# Design review: a nanobody against CsgC

The target is the curli assembly protein CsgC from Cupriavidus. The site is mostly β-strand surface, together with an adjoining loop.

Target sequence: MQADINLQAWLESHAGNGMTTIVAYVSAARETDLQYDIRLRNSGQGSSSAVAQSGMVHVGQNQPSQVSTMTVTPVRGGKCEVGLTLREGNAVVGQYTLDCSAK

Starting nanobody (VHH): QVQLQESGGGLVQPGGSLRLSCAASGGFIRTVQMSWVRQAPGEGREWVSSITYKPDMTFYADSVKGRFTIARDNVKNTLYLLMDSLKSDDTAVYYCAKSLVNPPSGWRNHWGQGTQVTVSS

Modelled complex:
């Protein structure tokens, strides 16, 4: 087996100007190139919206790396969820469902 | 092609301070994540700090939290590392690096010659 990638993913949220900016980050225990597919779904009050992005990111060893930035209009009482899939080559090495709802 | 040149290293006593600079040319650093990494003699490279863009979020390795501050001057196209309360364990060559989202195939972080920081009495 190859060395463990020890992959982690998380979100940071920043409110401003009536909008919420959601930033996705990843880190890994070894240097690697990752393909990402990220989807944000923001729903509530009978409405929904989605953002989808894909691409590549180079991740340095233990270096938090910015993958994606997504801006949404908050939905009062709604739900916000980010799905993130990470691949090294053709192999899925991480698959995450992350909460971006207002707390 | 972005060129990165580190400077500002030197010899300091424990508890001292330094400000490292990383001047960028051939491209702007305001639209990319920038990082500092260091390498002590006989060791691998160790990530130290990063600053992202839109928004500017800062991250620090546990070994430097509270002592080091990363900053970016988009007008001067220059990255800084303010180092306070330096310890002998901080002795290393310090490099800055640019990270890209959606880089060309085979792209890797570029490392310059670095700048030497030596902490000794």
């Amino acid at each position: 087996m190859q060395a463990d990638i020890n992959l982690q993913a998380w979100l940071e949220s920043h409110a401003g100007n009536g909008m919420t900016t959601i930033v996705a980050y990843v880190s890994a225990a070894r240097e690697t190139d990752l393909q990402y597919d990220i989807r944000l779904r923001n729903s509530g009050q009978g409405s929904s919206s989605a953002v989808a992005q894909s691409g590549m990111v180079h991740v340095g060893q233990n270096q938090p790396s910015q993958v994606s930035t997504m801006t949404v209009t908050p939905v009062r009482g709604g739900k916000c969820e980010v799905g993130l899939t990470l691949r090294e080559g053709n192999a899925v090495v991480g698959q995450y469902t992350l909460d971006c709802s207002a707390k | 092609q972005v060129q990165l040149q580190e400077s500002g290293g030197g010899l300091v006593q424990p508890g001292g301070s330094l400000r490292l600079s990383c001047a960028a040319s051939g491209g702007f650093i305001r639209t990319v994540q920038m990082s500092w990494v260091r390498q002590a003699p006989g060791e691998g490279r160790e990530w130290v700090s990063s600053i992202t863009y839109k928004p500017d979020m800062t991250f620090y390795a546990d070994s430097v939290k509270g002592r080091f501050t990363i900053a970016r001057d988009n007008v001067k196209n220059t990255l800084y590392l303010l180092m306070d309360s330096l310890k002998s364990d901080d002795t290393a060559v310090y490099y800055c690096a640019k990270s890209l989202v959606n880089p060309p195939s085979g792209w890797r972080n570029h490392w310059g010659q670095g700048t030497q920081v030596t902490v000794s009495s």

Numbering runs sequentially along each chain, not by an antibody scheme. All structures and binding changes here come from computational prediction, not laboratory measurement.

The site includes target strand residues E12, H14, Y25, Y36, S54 to H58 and Q66, and loop residues Q61 to P64. Each variant is built on the incumbent, the best design so far, and compared with it. All mutations are in the binder.

## Q33→I and V101→R

Binder Q33, in CDR1, hydrogen-bonds to the backbone of target P64 and Q66, while V101, in CDR3, rests against target Y36. The predicted effect of Q33→I with V101→R is a looser hold. No reliable pose emerges, and either lost hydrogen bonds or a charge at a nonpolar contact could be responsible.

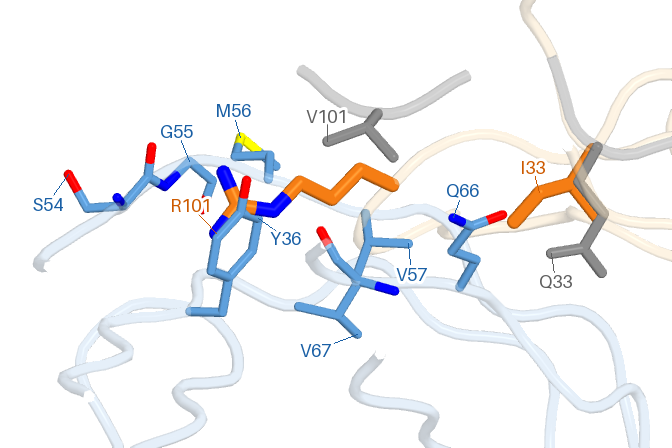
Q33→I and V101→R overlaid on the earlier pose near target Y36, M56 and Q66, with old side chains gray, new ones orange and target residues blue. Each close-up shows one of several predicted models, with close polar atoms joined by dashes; a bond that most other predictions lack is treated as absent in the text.

## Q33→V

Q33→V alone replaces the glutamine that bonds to the target backbone. Predicted binding is down against the incumbent. The binder's placement becomes uncertain, plausibly because valine has no amide to make those bonds.

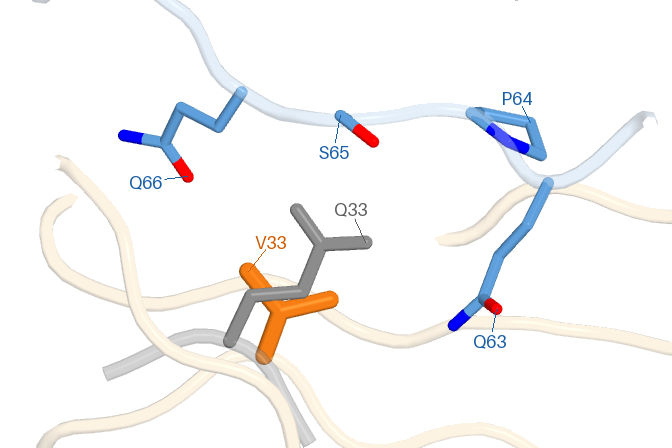
Q33→V beside target Q63 to Q66.

## S35→N

Binder S35, in CDR1, hydrogen-bonds to target Q63. The S35→N variant's modelled grip is far tighter than before, and it becomes the incumbent. Asparagine keeps the bond and also packs against Q63, suggesting that the larger amide fills this space better. Elsewhere, binder M57 loses contact with target E12.

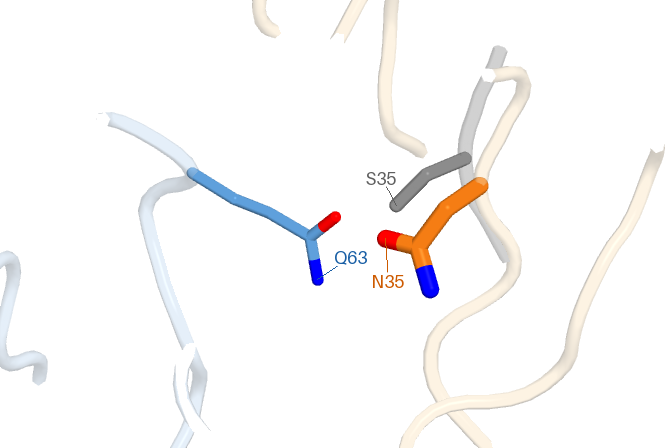
S35→N beside target Q63.

## S50→N

Binder S50, in CDR2, only grazes target Q63 and P64. The S50→N mutant is expected to bind far less avidly than the incumbent. It has no dependable pose; there may be too little room beside the target loop for a larger side chain.

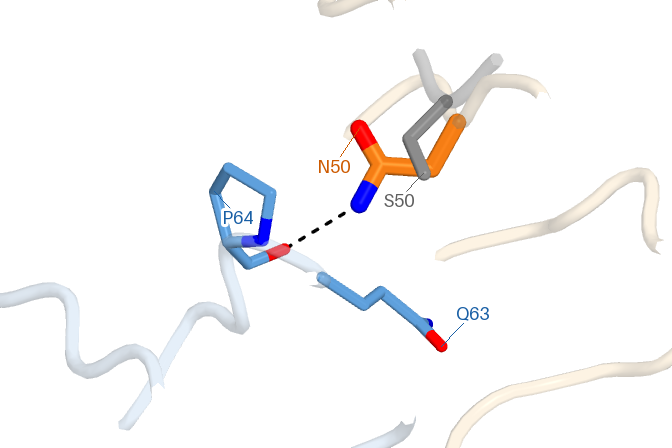
S50→N beside target Q63 and P64.

## T52→M and L100→M

Binder T52, in CDR2, lies against target Q66. In CDR3, L100 contacts target H58 and shares a backbone hydrogen bond with it. Together, T52→M and L100→M give a predicted gain in affinity, and both are carried forward.

M52 spans target Y25, P64 and Q66, whereas M100 only brushes target V57 and H58. Binder M57 regains target E12, and binder R45 loses a salt bridge to target E31. Broader packing by the flexible M52 is a likely explanation, though neither mutation is tested alone.

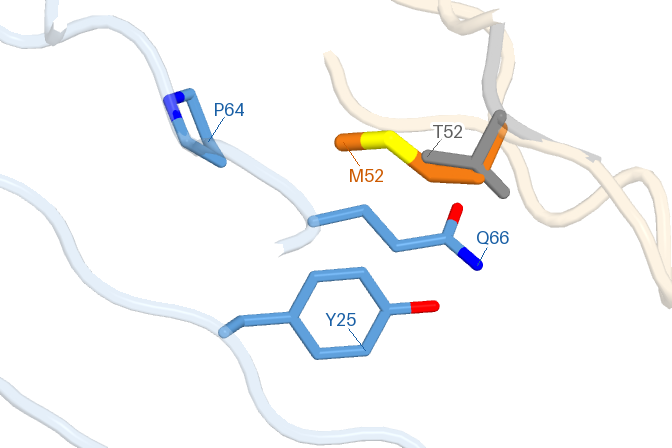
T52→M among target Y25, P64 and Q66.

## Q33→D and M52→Y

Q33→D changes the glutamine bonded to the target backbone, and M52→Y changes the methionine lying across target Y25, P64 and Q66. The computed hold is far looser, with no trustworthy pose. Aspartate is shorter and cannot donate hydrogen bonds as glutamine does, while tyrosine may be too bulky. Either could account for the loss.

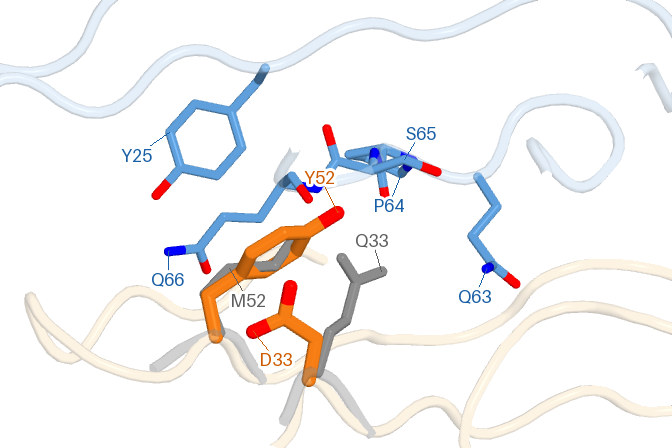
Q33→D and M52→Y overlaid on the earlier pose near target Y25, P64 and Q66.

## N35→H and P55→S

Binder N35 bonds to and packs against target Q63, and P55, in CDR2, leans on target H14. With N35→H and P55→S, predicted binding is sharply down. The complex cannot be placed with confidence. Histidine may fit poorly beside Q63, or serine may give up useful packing by the proline ring.

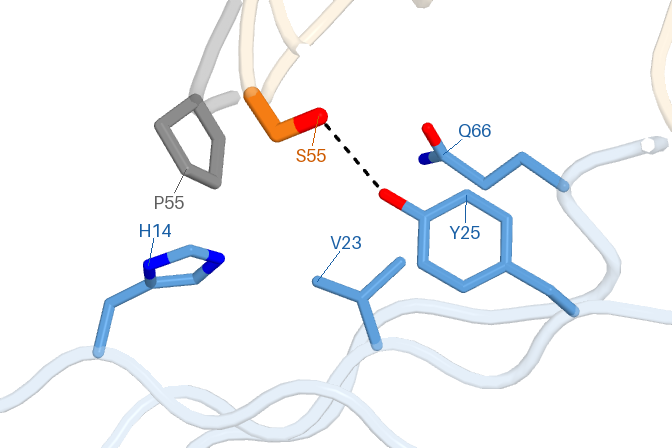
P55→S near target H14, V23 and Y25.

## S50→I and M57→V

Binder S50 skims target Q63 and P64, while M57, in CDR2, touches target E12 and H14. With S50→I and M57→V, the modelled grip is much looser than before. No clear pose results. Crowding at position 50 would agree with S50→N, but the valine may also contribute.

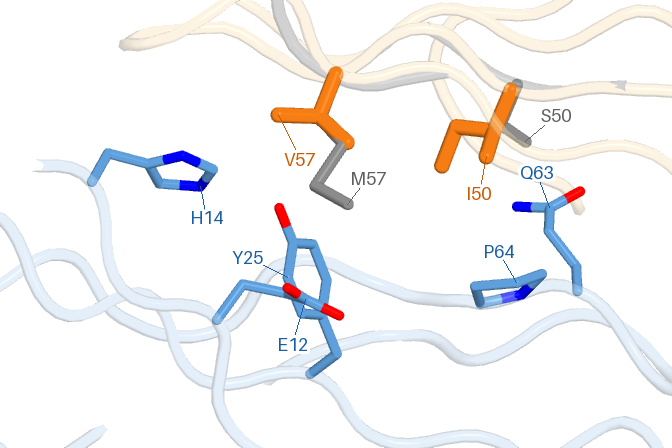
S50→I and M57→V overlaid on the earlier pose near target E12, H14, Q63 and P64.

## Y53→F and M57→S

Binder Y53 meets target Q66 through packing and a backbone hydrogen bond, and M57 rests on target E12 and H14. The mutant carrying Y53→F and M57→S is expected to bind more avidly, and it becomes the incumbent.

F53 keeps both interactions, so the tyrosine hydroxyl appears dispensable. S57 trades packing for a hydrogen bond to E12. A small hydroxyl donor may suit that carboxylate better than methionine, although the two mutations' effects cannot be separated.

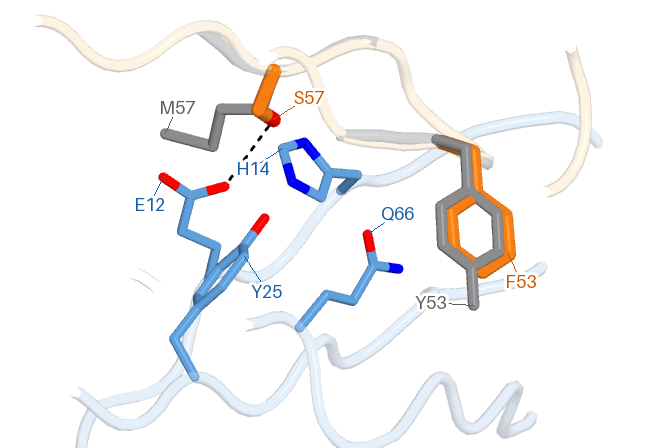
Y53→F and M57→S near target E12, H14 and Q66.

## M52→F and N102→T

Binder M52 covers target Y25, P64 and Q66. In CDR3, N102 touches target G55 and bonds to the backbone of target M56 through both its main chain and its side chain. M52→F with N102→T gives a large predicted loss in affinity. The pose is unresolved. A rigid ring may not fit where methionine does, and threonine may not reach the M56 backbone.

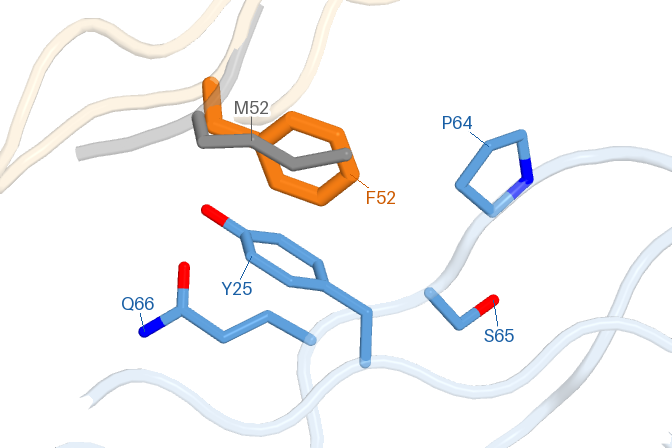
M52→F near target Y25, P64 and Q66.

## S57→G and S99→T

Binder S57 hydrogen-bonds to target E12, and S99, in CDR3, makes only marginal contact with target Q63. The predicted effect of S57→G with S99→T is a far looser hold. G57 keeps no stable target contact, while T99 lightly touches target V57, H58 and Q63. Losing the E12 bond is a plausible cause, as are glycine's flexibility and threonine's added bulk.

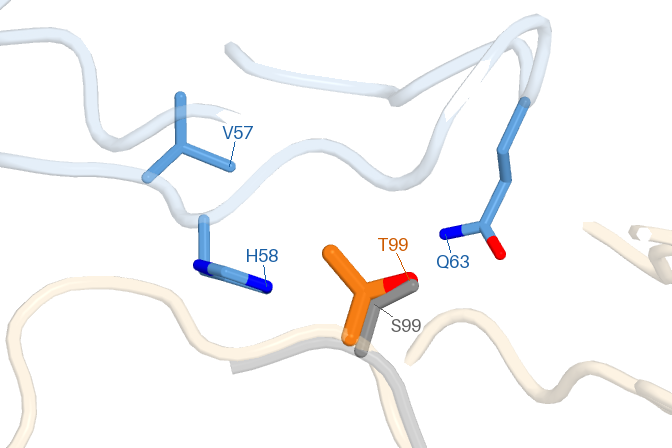
S99→T near target V57, H58 and Q63.

## N35→S

N35→S restores the starting serine where asparagine bonds to and packs against target Q63. Computed binding is far down against the incumbent. Serine retains the hydrogen bond but loses the packing, and the returning salt bridge from binder R45 to target E31 does not compensate. This mirrors S35→N and suggests that a snug fit matters beyond the bond itself.

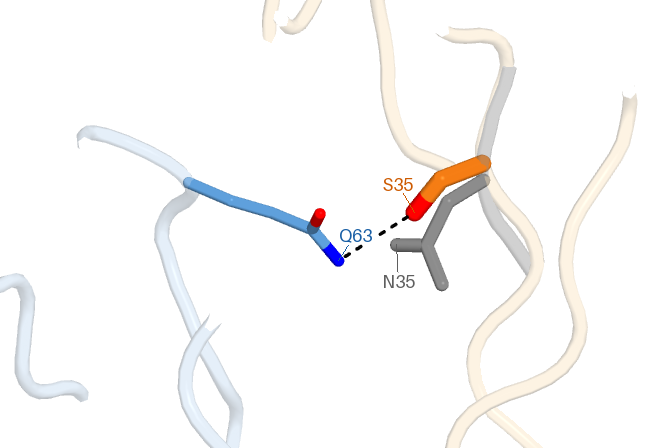
N35→S beside target Q63.

## N35→Y and N109→L

Binder N35 engages target Q63, whereas N109, in CDR3, has no consistent target contact. With N35→Y and N109→L, the predicted grip is far looser than before. No reliable pose is found. Tyrosine probably overfills the space beside Q63, though an indirect effect of leucine on CDR3 remains possible.

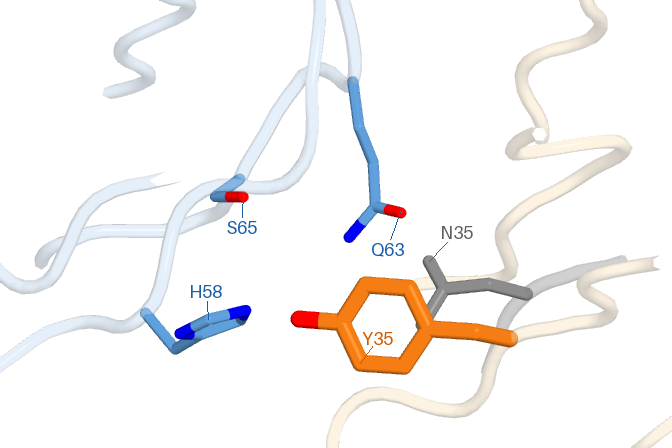
N35→Y near target H58, Q63 and S65.

## S50→T and S57→R

Binder S50 sits at the fringe of target Q63 and P64, and S57 bonds to target E12. The mutant carrying S50→T and S57→R is expected to bind less avidly than the incumbent.

T50 remains a marginal contact, while R57 packs against E12 and forms a salt bridge with it. Binder M52 picks up target S65 and binder F59 picks up target W10, but M52 and F53 both stop packing against target Q66. The larger side chains may shift CDR2 at a cost that the salt bridge does not repay.

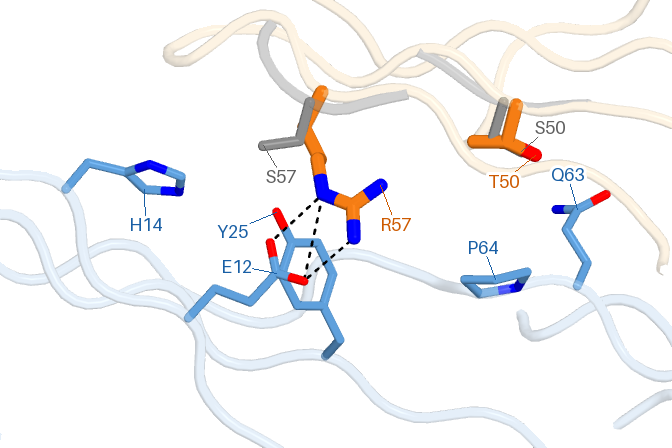
S50→T and S57→R near target E12, Q63 and P64.

## Q33→F and S57→T

Binder Q33 bonds to the backbone of target P64 and Q66, and S57 to target E12. Q33→F with S57→T gives a large computed loss in affinity and leaves the pose uncertain. Threonine retains a hydroxyl, so replacing the amide with a bulky ring is the likelier cause, though it is not isolated.

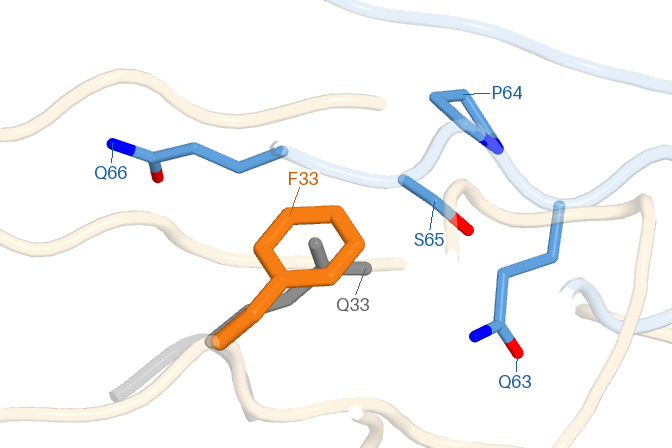
Q33→F beside target Q63 to Q66.

## Q33→T and N102→I

Q33→T and N102→I replace amides that bond to the target backbone, the first at P64 and Q66 and the second at M56. The predicted hold is far looser. There is no dependable pose, but threonine is probably too short to replace glutamine, and isoleucine's side chain cannot hydrogen-bond.

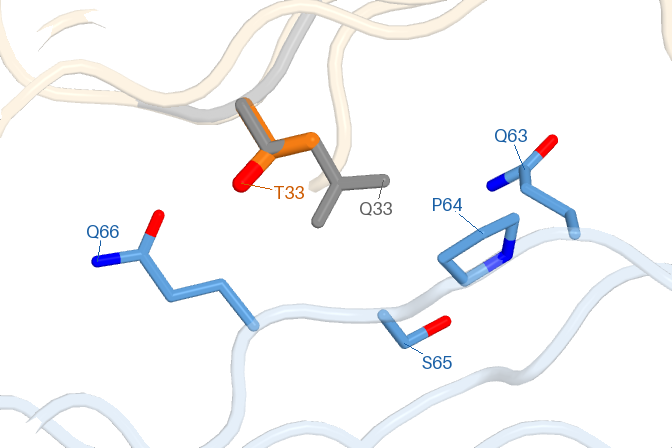
Q33→T beside target Q63 to Q66.

## S35→N, T52→M, Y53→F, M57→S and L100→M combined

The best design overall carries these five mutations. It is predicted to bind far better than the start, and its interface is modelled with confidence.

Final sequence: QVQLQESGGGLVQPGGSLRLSCAASGGFIRTVQMNWVRQAPGEGREWVSSIMFKPDSTFYADSVKGRFTIARDNVKNTLYLLMDSLKSDDTAVYYCAKSMVNPPSGWRNHWGQGTQVTVSS

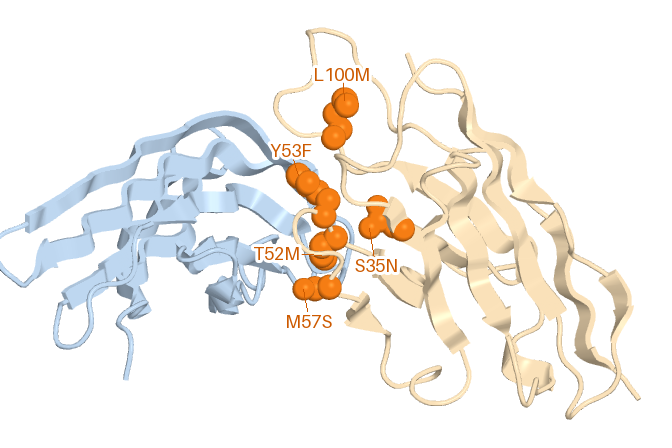
The whole final complex, with the target pale blue, the binder pale orange and side chains that differ from the start as orange spheres.

## What this target wants from a binder

The predictions favor well-fitted amides facing target Q63 to Q66: binder Q33 for backbone hydrogen bonds, and N35 to both bond to and pack against Q63. Around them, they favor flexible M52 across target Y25, P64 and Q66, aromatic F53 against Q66, and small, polar S57 at target E12, although those three residues arrive only in paired mutations.

In CDR3, the final model has M100 sharing a backbone bond with target H58, nonpolar V101 against target Y36 and V57, and the N102 amide bonded to the backbone of target M56. Binder P55 rests on target H14. Binder W47 covers target N62 to P64, and binder F59 covers target Y25 and P64; neither aromatic residue is varied.

The predictions argue against replacing binder Q33, exchanging N35 for serine or a ring, or enlarging S50. With less certainty, because the evidence comes from pairs, they also disfavor aromatic rings at binder position 52, glycine or arginine at 57, and loss of the amide at 102.